A protein surface that mixes charged side chains, aromatic rings and exposed backbone poses a chemical problem: each polar group a binder covers loses its water and needs a replacement partner. Here that surface belongs to the ribonuclease P protein component from Chloroflexota, and the binder is an antibody Fv.

Target: MRGEQYLTKNKQYEAVYHNGNYQAGKELVFRILPNGLDFSRCGIVVSRNVGKAVVRNKVKRRVREILGKITLHPGFDIVVIARASAAEAKYSEIKKTAEDILLRAGLLAGEYEGSSSKTD

Starting heavy and light variable domains: VH: QVQLVQSGAEVKKPGASVKLSCKASGYTSTRYAIHWVRQAPGQSLEWLGWIIPKTGSTQYSQKFQDRVTITRDTSARTSYMELSSLRSGDTAVYFCAREDYGIPLGTPAYWGKGTLVTVSS VL: DIQMTQSPDSLAVSLGERATINCKSSQSEVDGIPVNIAPAWYQQKPGQPPKVLIYWTSSRYSGVPDRFSASGSGTDFTLTISSLQAADVAVYYCHQNFNGRETFGQGTKVEIK

Structure prediction before any mutation:
């Protein structure tokens, strides 16, 4: 994720919760809302039912690390919500869930290879 | 240009299975989901499922999940859809389709010509 | 799965007149949380595969003429053709993706009156 572009205000989160599309996997829920900007913003939420503060902080760090390696298409506010199963999951399982959601939602950039896609 | 080339028409008896293919050309990425959608004569579109070739991950329609299997061969750039336990109601044109770059929510934009499957005794 | 119900089933409109197609989803929330279905709209002519017109509720796909517009929120969505042309005779489908499972409406046939 491009780390300097985060959701920072409660009203931004509220807009995504009320108006955003819903995409879920085993460990993660993504709420997705067009924002009209030329960049995307991301917020990570770990619900209390994931565990105690130490567990929740570990899950949040892992989700942040996964998202930090991903380039998103511009123009979206995204809230990523870690579900209880994220506490028990392997890093690779959470990563696959995030990638699958972003691919099927059309939000994953970075593998569009302009030069290679121009080859016959 | 993105093209999806589908296999030829099939005639099957009730109870048989059919496996259709969809070969992609004009791009190299394995990250675009391939959707399968069918349309019985004079009827609406029915979504069957998708596969993400890179990960092999699939999602199926609840109506068809017990009879449909979608697979891929990444090296052949081909997706397959197999429908088992065929019945006359499965007579339809079966389309494969790919999403466009930057279009959100899994919205198929590039469509194959479709494959007619006829199920008759 | 979320069901998408279109109305009317068929519509006859004079050339140059406005055509309006409605689509209603079966739900707008999950676990008590409102969600945006953000539908797409497709046009299909006989013997052809569908073509996408609109994605994410109201965004026109590349190359789609300005006379096509769409709007909606909650469970109620609308496709409008502001000035019907002969080339617009087709069946129109709304489409949604909720949690990776997709559905189409039953279709609306648009004809010249």
């Amino acid at each position: 994720m491009r780390g300097e572009q985060y959701l920072t205000k409660n009203k931004q989160y509220e807009a995504v919760y009320h108006n955003g599309n819903y995409q879920a996997g085993k460990e993660l829920v993504f709420r997705i809302l067009p924002n009209g900007l030329d960049f995307s913003r991301c917020g990570i939420v770990v619900s209390r039912n994931v565990g105690k503060a130490v567990v929740r902080n570990k899950v949040k760090r892992r989700v942040r690390e996964i998202l930090g390696k991903i380039t998103l298409h511009p123009g979206f506010d995204i809230v990523v919500i870690a579900r209880a199963s994220a506490a028990e999951a392997k890093y690779s399982e959470i990563k696959k869930t995030a990638e699958d959601i972003l691919l099927r939602a059309g939000l994953l950039a970075g593998e569009y290879e302009g030069s290679s896609s121009k080859t016959d | 240009q993105v093209q999806l080339v589908q296999s030829g028409a099939e005639v099957k008896k009730p109870g048989a299975s059919v496996k259709l293919s969809c070969k992609a050309s004009g791009y190299t990425s394995t990250r675009y989901a391939i959707h399968w959608v069918r349309q019985a004569p004079g009827q609406s579109l029915e979504w069957l499922g998708w596969i993400i070739p890179k990960t092999g991950s699939t999602q199926y329609s609840q109506k068809f999940q017990d009879r449909v299997t979608i697979t891929r061969d990444t090296s052949a750039r081909t997706s397959y859809m197999e429908l088992s336990s065929l019945r006359s109601g499965d007579t339809a044109v079966y389309f494969c389709a790919r999403e466009d770059y930057g279009i959100p929510l899994g919205t198929p934009a590039y469509w194959g010509k479709g494959t007619l499957v006829t199920v008759s005794s | 799965d979320i069901q998408m119900t279109q109305s009317p089933d068929s519509l006859a409109v004079s050339l140059g007149e406005r055509a309006t197609i409605n689509c209603k989803s079966s739900q707008s929330e999950v676990d008590g949380i409102p969600v945006n279905i953000a539908p797409a709209w497709y046009q299909q002519k006989p013997g052809q595969p569908p073509k996408v017109l609109i994605y994410w509720t109201s965004s026109r796909y590349s190359g789609v003429p300005d006379r096509f517009s769409a709007s909606g929120s909650g469970t109620d969505f609308t496709l409008t053709i502001s000035s019907l042309q002969a080339a617009d005779v087709a069946v129109y489908y709304c489409h949604q993706n909720f949690n990776g499972r997709e559905t189409f409406g039953q279709g609306t046939k648009v004809e010249i009156k």

Every structure and every effect on binding described here is computed, not measured. Numbering runs sequentially along each chain. Binder residues are marked heavy or light, and all others belong to the target. Each mutant is built on, and compared with, the incumbent, the best design so far.

Problem: Heavy Gly26 has no steady contact, heavy Tyr32 grazes target Tyr112, and heavy Thr55 hydrogen-bonds to Asp100. What do heavy p.Gly26Lys, p.Tyr32Phe and p.Thr55Asn do together?

Solution: Predicted affinity decreases. Heavy Asn55 keeps the hydrogen bond, but neither other new residue engages the target. The salt bridge from heavy Lys54 to Glu99 disappears, which may contribute, though no single mutation can be blamed.

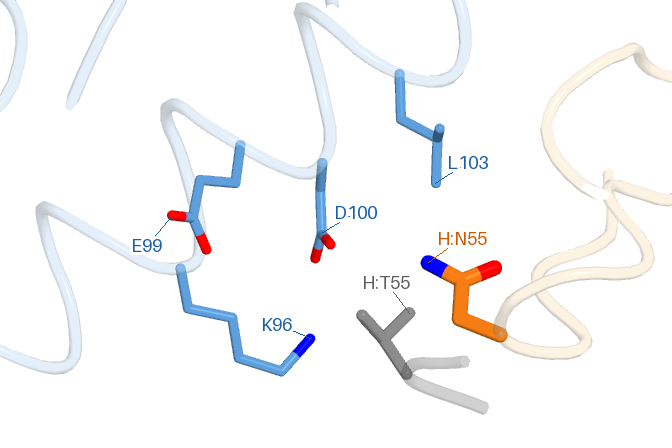
Heavy p.Thr55Asn near target Lys96, Glu99 and Asp100, with the old side chain gray, the new one orange and the target blue. Throughout, dashed lines are the polar contacts of just the one model drawn; the discussion ignores those that don't recur across predictions.

Problem: Heavy Tyr101 packs against target His73 and Tyr112, light Gly32 has no steady partner, and light Val35 rests on Tyr22. What follows from heavy p.Tyr101Arg with light p.Gly32Glu and p.Val35Ile?

Solution: The combination is predicted to be neutral. Heavy Arg101 only brushes His73 and Glu113, light Glu32 stays unengaged, and light Ile35 forms a backbone hydrogen bond with Tyr22. Gains may be offset by CDR-H2 contacts lost at Glu99 and Asp100.

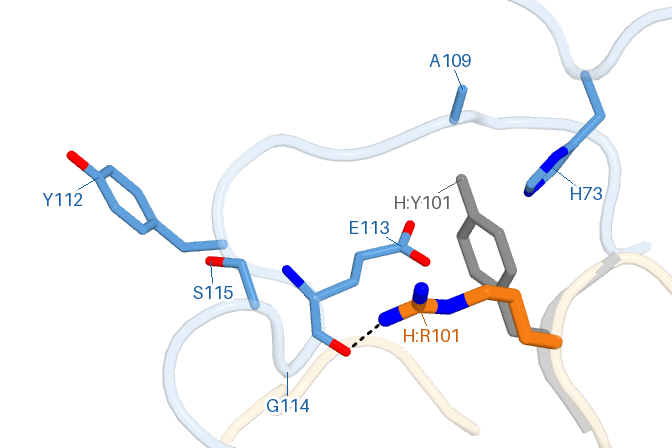
Heavy p.Tyr101Arg with target His73, Tyr112 and Glu113.

Problem: Heavy Leu105 packs on target Asn21 and bonds backbone to backbone with Ala105. Light Asn36 hydrogen-bonds along Asn19 to Asn21, and light Phe98 lies against Tyr22. How does heavy p.Leu105Val fare with light p.Asn36Phe and p.Phe98Tyr?

Solution: This mutant comes out far behind in the prediction, with no reliable placement on the target. Phenylalanine cannot make asparagine's side-chain hydrogen bonds and valine has less reach than leucine, but the causes cannot be separated.

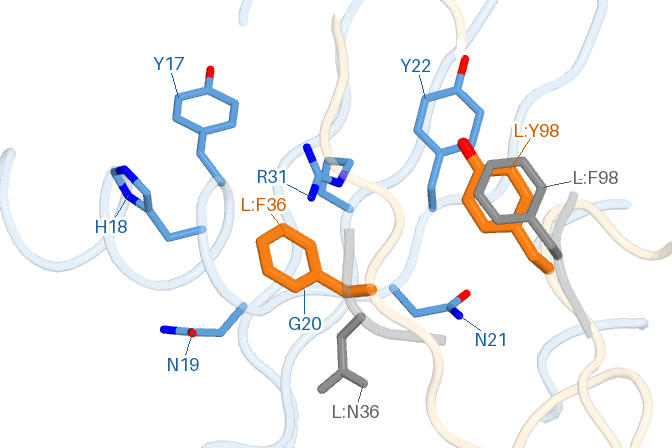
Light p.Asn36Phe and p.Phe98Tyr, laid onto the earlier pose, with target Asn19, Gly20, Asn21 and Tyr22.

Problem: Heavy Tyr27 and light Gly32 lack steady contacts, and heavy Tyr32 just reaches target Tyr112. What about heavy p.Tyr27Arg and p.Tyr32Arg with light p.Gly32Glu?

Solution: Predicted affinity increases, and this mutant becomes the incumbent. The pose shifts, giving up contacts at Glu99 and Asp100 as CDR-H1 settles along the target's C-terminal tail. Heavy Arg27 packs on Tyr112 and Ser116, while heavy Arg32 hydrogen-bonds to the backbone of Gly106 and Leu108. Light Glu32 remains unengaged. Long, positive side chains plausibly suit this acidic tail and its exposed carbonyls, though no mutation is tested alone.

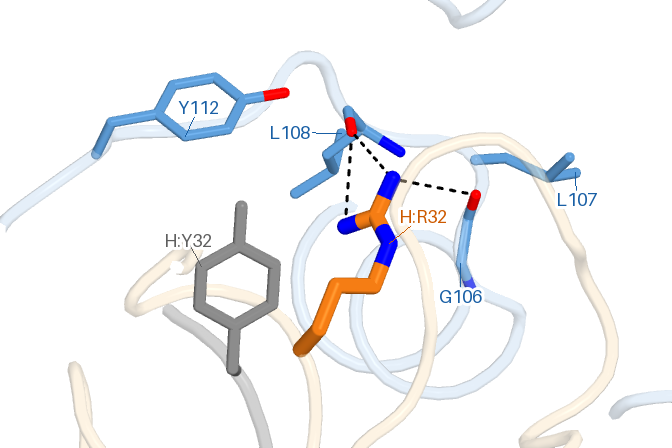
Heavy p.Tyr32Arg with target Gly106, Leu108 and Tyr112.

Problem: Light Asn99, in CDR-L3, hydrogen-bonds to target Arg104 and the backbone of Ala24. What does light p.Asn99Met do?

Solution: The prediction is essentially unchanged, so the incumbent stays. Methionine packs on Tyr22 and Ala24, apparently compensating for the lost hydrogen bonds.

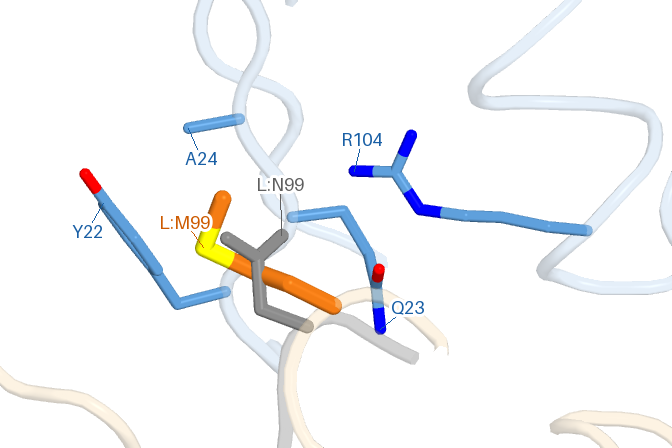
Light p.Asn99Met with target Tyr22, Ala24 and Arg104.

Problem: Heavy Gly26 skims the target's tail, heavy Tyr101 packs on His73, Ala109, Gly110 and Tyr112, and heavy Gly106 grazes Arg104. What happens with heavy p.Gly26Leu, p.Tyr101Ile and p.Gly106Asp?

Solution: The trio is predicted to be strongly deleterious. Heavy Leu26 finds no partner, heavy Ile101 packs only on Glu113, and heavy Asp106 meets Arg104 without a salt bridge. Several CDR-H1 contacts with the tail vanish, a plausible cause that cannot be traced to one mutation.

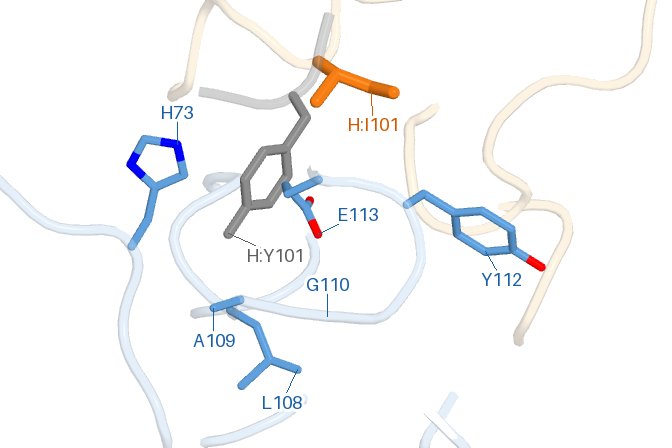
Heavy p.Tyr101Ile with target His73, Tyr112 and Glu113.

Problem: Heavy Gly26 sits in faint contact with target Glu113 to Ser115. What is the effect of heavy p.Gly26Met alone?

Solution: The mutant roughly ties with the incumbent in silico and is not kept. Methionine makes no lasting contact, suggesting a peripheral position. Some neighbouring hydrogen bonds to the tail are lost without evident cost.

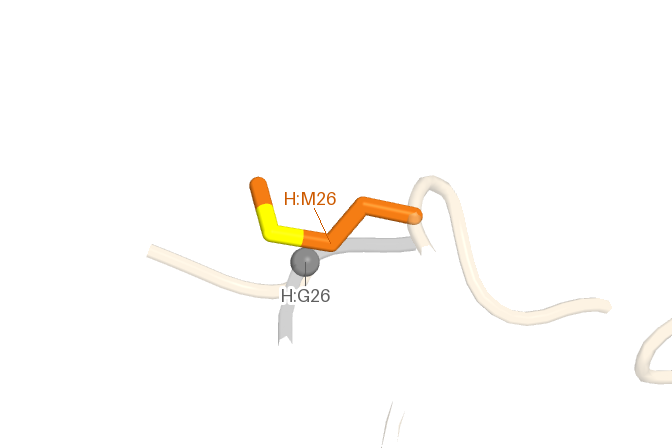
Heavy p.Gly26Met, with the old binder laid onto the new pose and no target residue close enough to draw.

Problem: Heavy Leu105, in CDR-H3, meets target Asn21 with its side chain and Ala105 with its backbone. How does heavy p.Leu105Gly compare?

Solution: Predicted affinity is lower. The backbone bond survives, but the packing goes, as does a bond from light Asn36 to Asn21. Leucine probably fills space here and steadies a loop that glycine leaves more flexible.

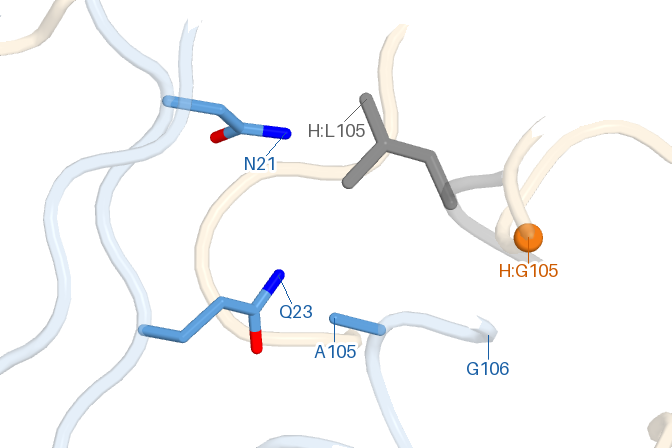
Heavy p.Leu105Gly with target Asn21 and Ala105.

Problem: Heavy Tyr101 still lies against target His73, Ala109, Gly110 and Tyr112, while light Val35 now has no steady contact. What do heavy p.Tyr101Arg and light p.Val35Ile do here?

Solution: The pair comes out ahead in the prediction and is carried forward. Heavy Arg101 packs on Tyr112, and light Ile35 packs on Tyr22 and bonds to its backbone. Both mutations appeared in a neutral mutant earlier, so their joint value seems to depend on the pose that came with the CDR-H1 arginines.

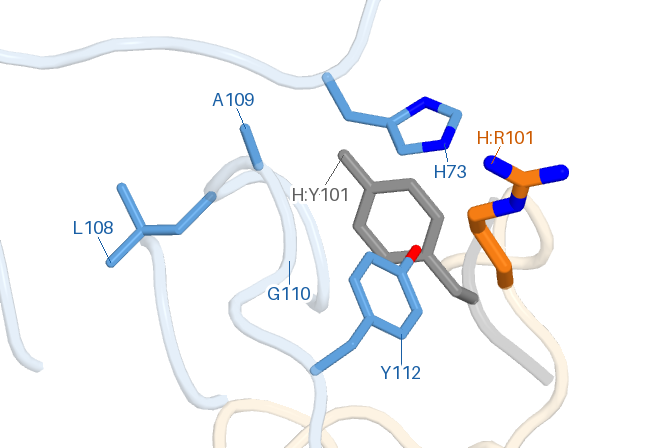
Heavy p.Tyr101Arg with target His73, Ala109, Gly110 and Tyr112.

Problem: Heavy Arg27 packs on target Tyr112, and heavy Leu105 contacts Asn21 and Ala105. What results from heavy p.Arg27Lys with p.Leu105Ser?

Solution: Predicted affinity falls sharply, and no dependable pose emerges. Lysine keeps the charge but lacks arginine's flat guanidinium group, while serine lacks leucine's nonpolar bulk. Either could matter.

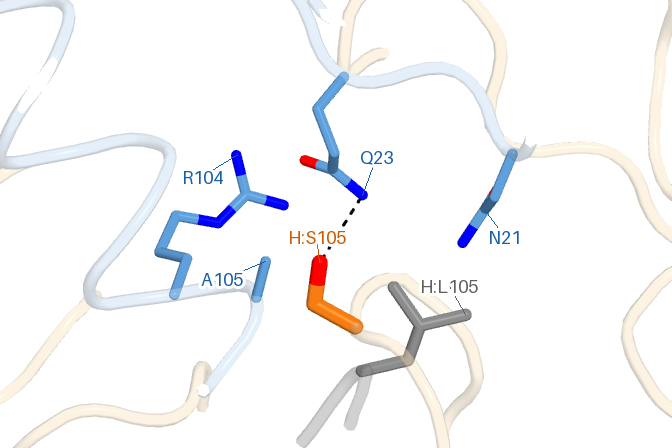
Heavy p.Leu105Ser with target Asn21, Gln23 and Ala105.

Problem: Heavy Thr55, in CDR-H2, now only grazes target Leu103. What does heavy p.Thr55Ser change?

Solution: It underperforms in silico. Serine makes no steady contact, but so small a loss hardly explains the result. Threonine's branched side chain may help shape the loop.

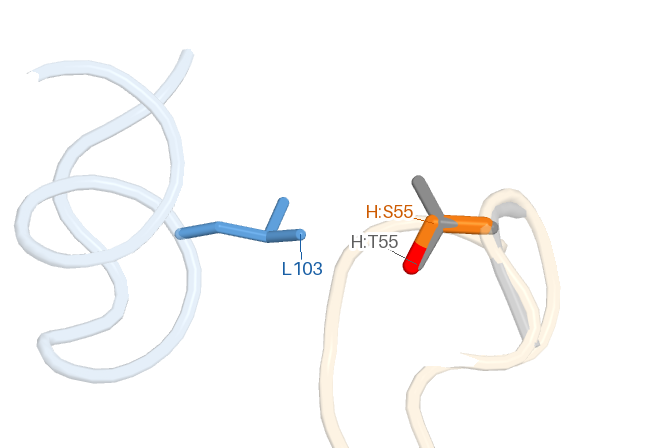
Heavy p.Thr55Ser with target Leu103.

Problem: Heavy Ile52 packs on target Leu103, and heavy Leu105 on Asn21. How do heavy p.Ile52Val and p.Leu105Ser fare together?

Solution: Predicted affinity is much lower. Heavy Val52 scarcely reaches Leu103, heavy Ser105 merely brushes Ala105 and Gly106, and CDR-H1 loses bonds to Glu111. Shrinking two nonpolar side chains probably loosens the fit.

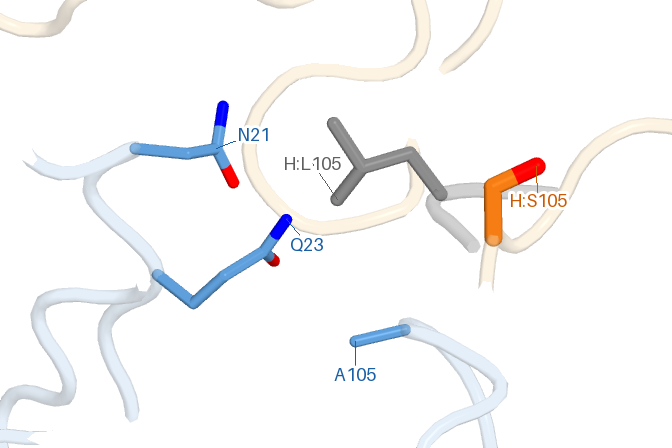
Heavy p.Leu105Ser with target Asn21, Gln23 and Ala105.

Problem: Heavy Thr28 bonds backbone to backbone with target Glu113, as heavy Leu105 does with Ala105 while packing on Asn21. What about heavy p.Thr28Lys with p.Leu105Lys?

Solution: The pair is predicted to be severely deleterious and yields no trustworthy complex. Lysine at heavy 105 may bury a charge near Arg104, although the other mutation could share responsibility.

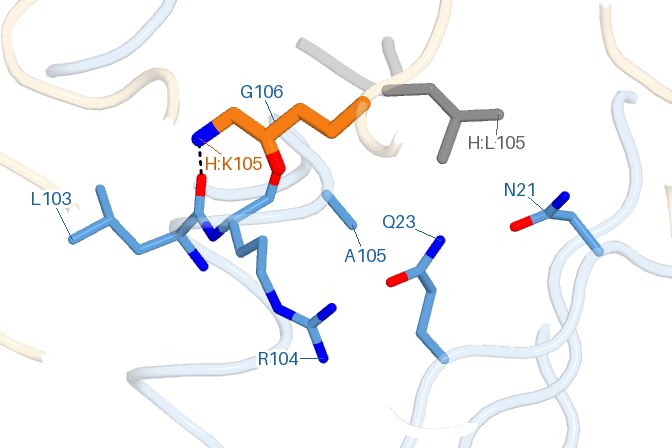
Heavy p.Leu105Lys with target Asn21, Arg104 and Ala105.

Problem: Light Asn99 packs on target Ala24 and hydrogen-bonds to its backbone and to Arg104. What does light p.Asn99Asp do?

Solution: Predicted affinity decreases greatly. Aspartate keeps the Ala24 contacts and forms a salt bridge with Arg104, yet the pose shifts and CDR-H1 loses contacts with Glu111 to Glu113. Since methionine was tolerated, the charge may be the difficulty, being costly to strip of water or favoring a poorer orientation.

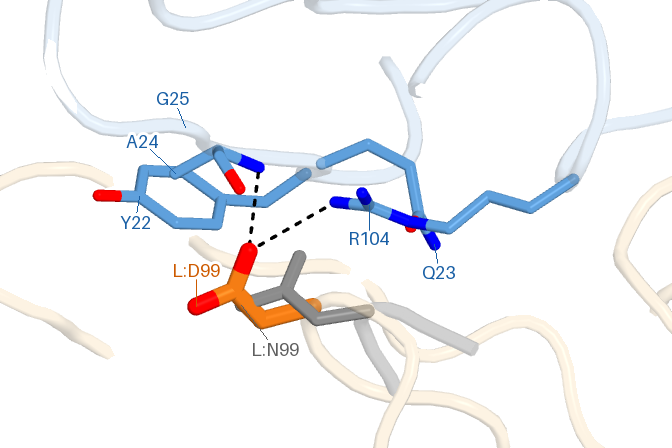
Light p.Asn99Asp with target Ala24 and Arg104.

Problem: Light Ile33, in CDR-L1, packs on target Tyr22. What follows from light p.Ile33Gly?

Solution: This mutant outperforms in silico and becomes the incumbent. Glycine only brushes target Arg31, but neighbouring light Glu32 now packs on and hydrogen-bonds to Tyr22, and its backbone bonds to target Arg31. The extra room and flexibility probably let the glutamate move in.

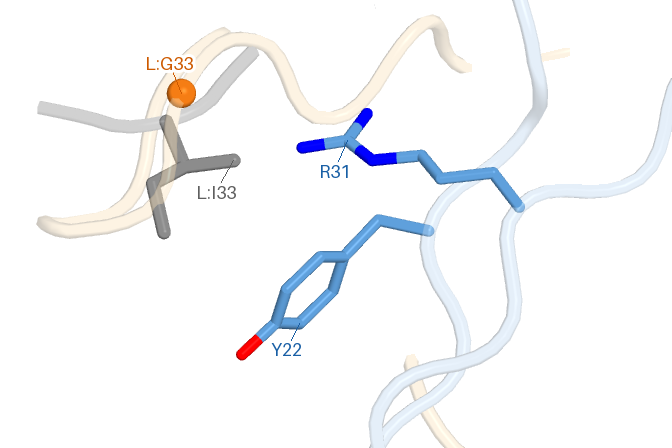
Light p.Ile33Gly with target Tyr22 and Arg31.

Problem: Light Asn36 hydrogen-bonds to the backbone of target His18, Asn19 and Gly20, and through its own backbone to Asn21. How does light p.Asn36Ser compare?

Solution: It comes out behind in the prediction. Serine retains only Asn19, the pose shifts, and CDR-H1 loses tail contacts. A short hydroxyl side chain apparently cannot replace an amide that serves several backbone groups.

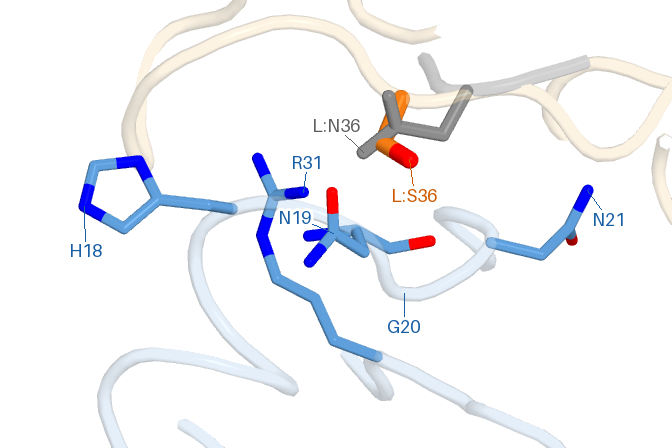
Light p.Asn36Ser with target His18, Asn19, Gly20 and Asn21.

Problem: Heavy Arg31 packs on target Leu103 and Gly110, bonds to the Ala109 backbone and forms a salt bridge with Glu111. Light Pro34 bonds through its backbone to target Arg31. What do heavy p.Arg31Tyr and light p.Pro34Asp do?

Solution: Predicted affinity holds level, and the incumbent remains. Heavy Tyr31 packs on Leu103 and Leu108 through Glu111, perhaps making up for the salt bridge. Light Asp34 preserves the backbone bond, which needs no particular side chain.

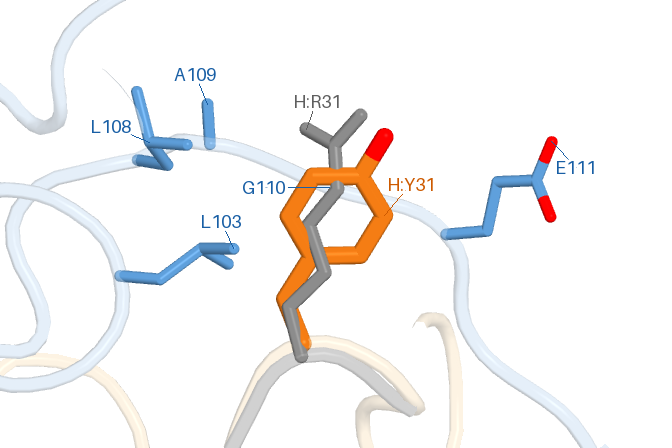
Heavy p.Arg31Tyr with target Leu103, Leu108 and Glu111.

The best design overall carries heavy p.Tyr27Arg, p.Tyr32Arg and p.Tyr101Arg with light p.Gly32Glu, p.Ile33Gly and p.Val35Ile. Its predicted affinity is far higher than the starting design's, and its interface is modelled with confidence.

Final sequences: VH: QVQLVQSGAEVKKPGASVKLSCKASGRTSTRRAIHWVRQAPGQSLEWLGWIIPKTGSTQYSQKFQDRVTITRDTSARTSYMELSSLRSGDTAVYFCAREDRGIPLGTPAYWGKGTLVTVSS VL: DIQMTQSPDSLAVSLGERATINCKSSQSEVDEGPINIAPAWYQQKPGQPPKVLIYWTSSRYSGVPDRFSASGSGTDFTLTISSLQAADVAVYYCHQNFNGRETFGQGTKVEIK

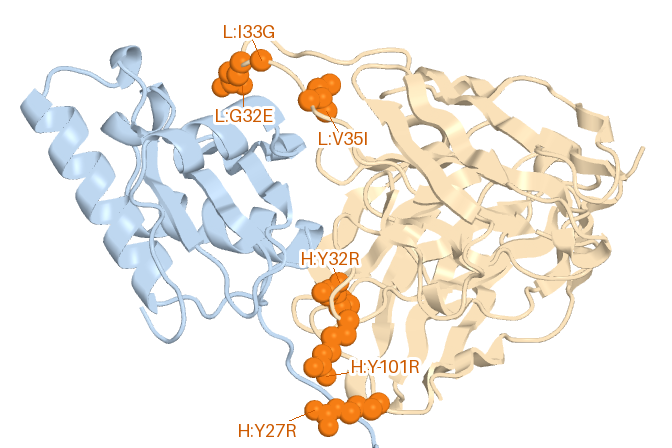
The whole final complex, with the target pale blue, the binder pale orange and the side chains that differ from the start as orange spheres.

The predictions favor a binder that holds two regions of this target at once. Along Gly106 to Ser116, they favor arginines at heavy 27, 32 and 101, adopted in combinations, which pack on Tyr112 or bond to exposed backbone. Around His18 to Tyr22, they favor an amide at light 36 and a flexible glycine at light 33, with light Glu32 and Ile35 engaging Tyr22. Between these regions, leucine is preferred at heavy 105, where every mutant replacing it falls behind, and threonine at heavy 55.

Heavy 26 tolerates methionine, as does light 99, and heavy 31 accepts tyrosine alongside light Asp34. The predictions disfavor small or charged residues at heavy 105, a shorter side chain at light 36, and aspartate at light 99, whose salt bridge comes with a weaker modelled hold on the tail.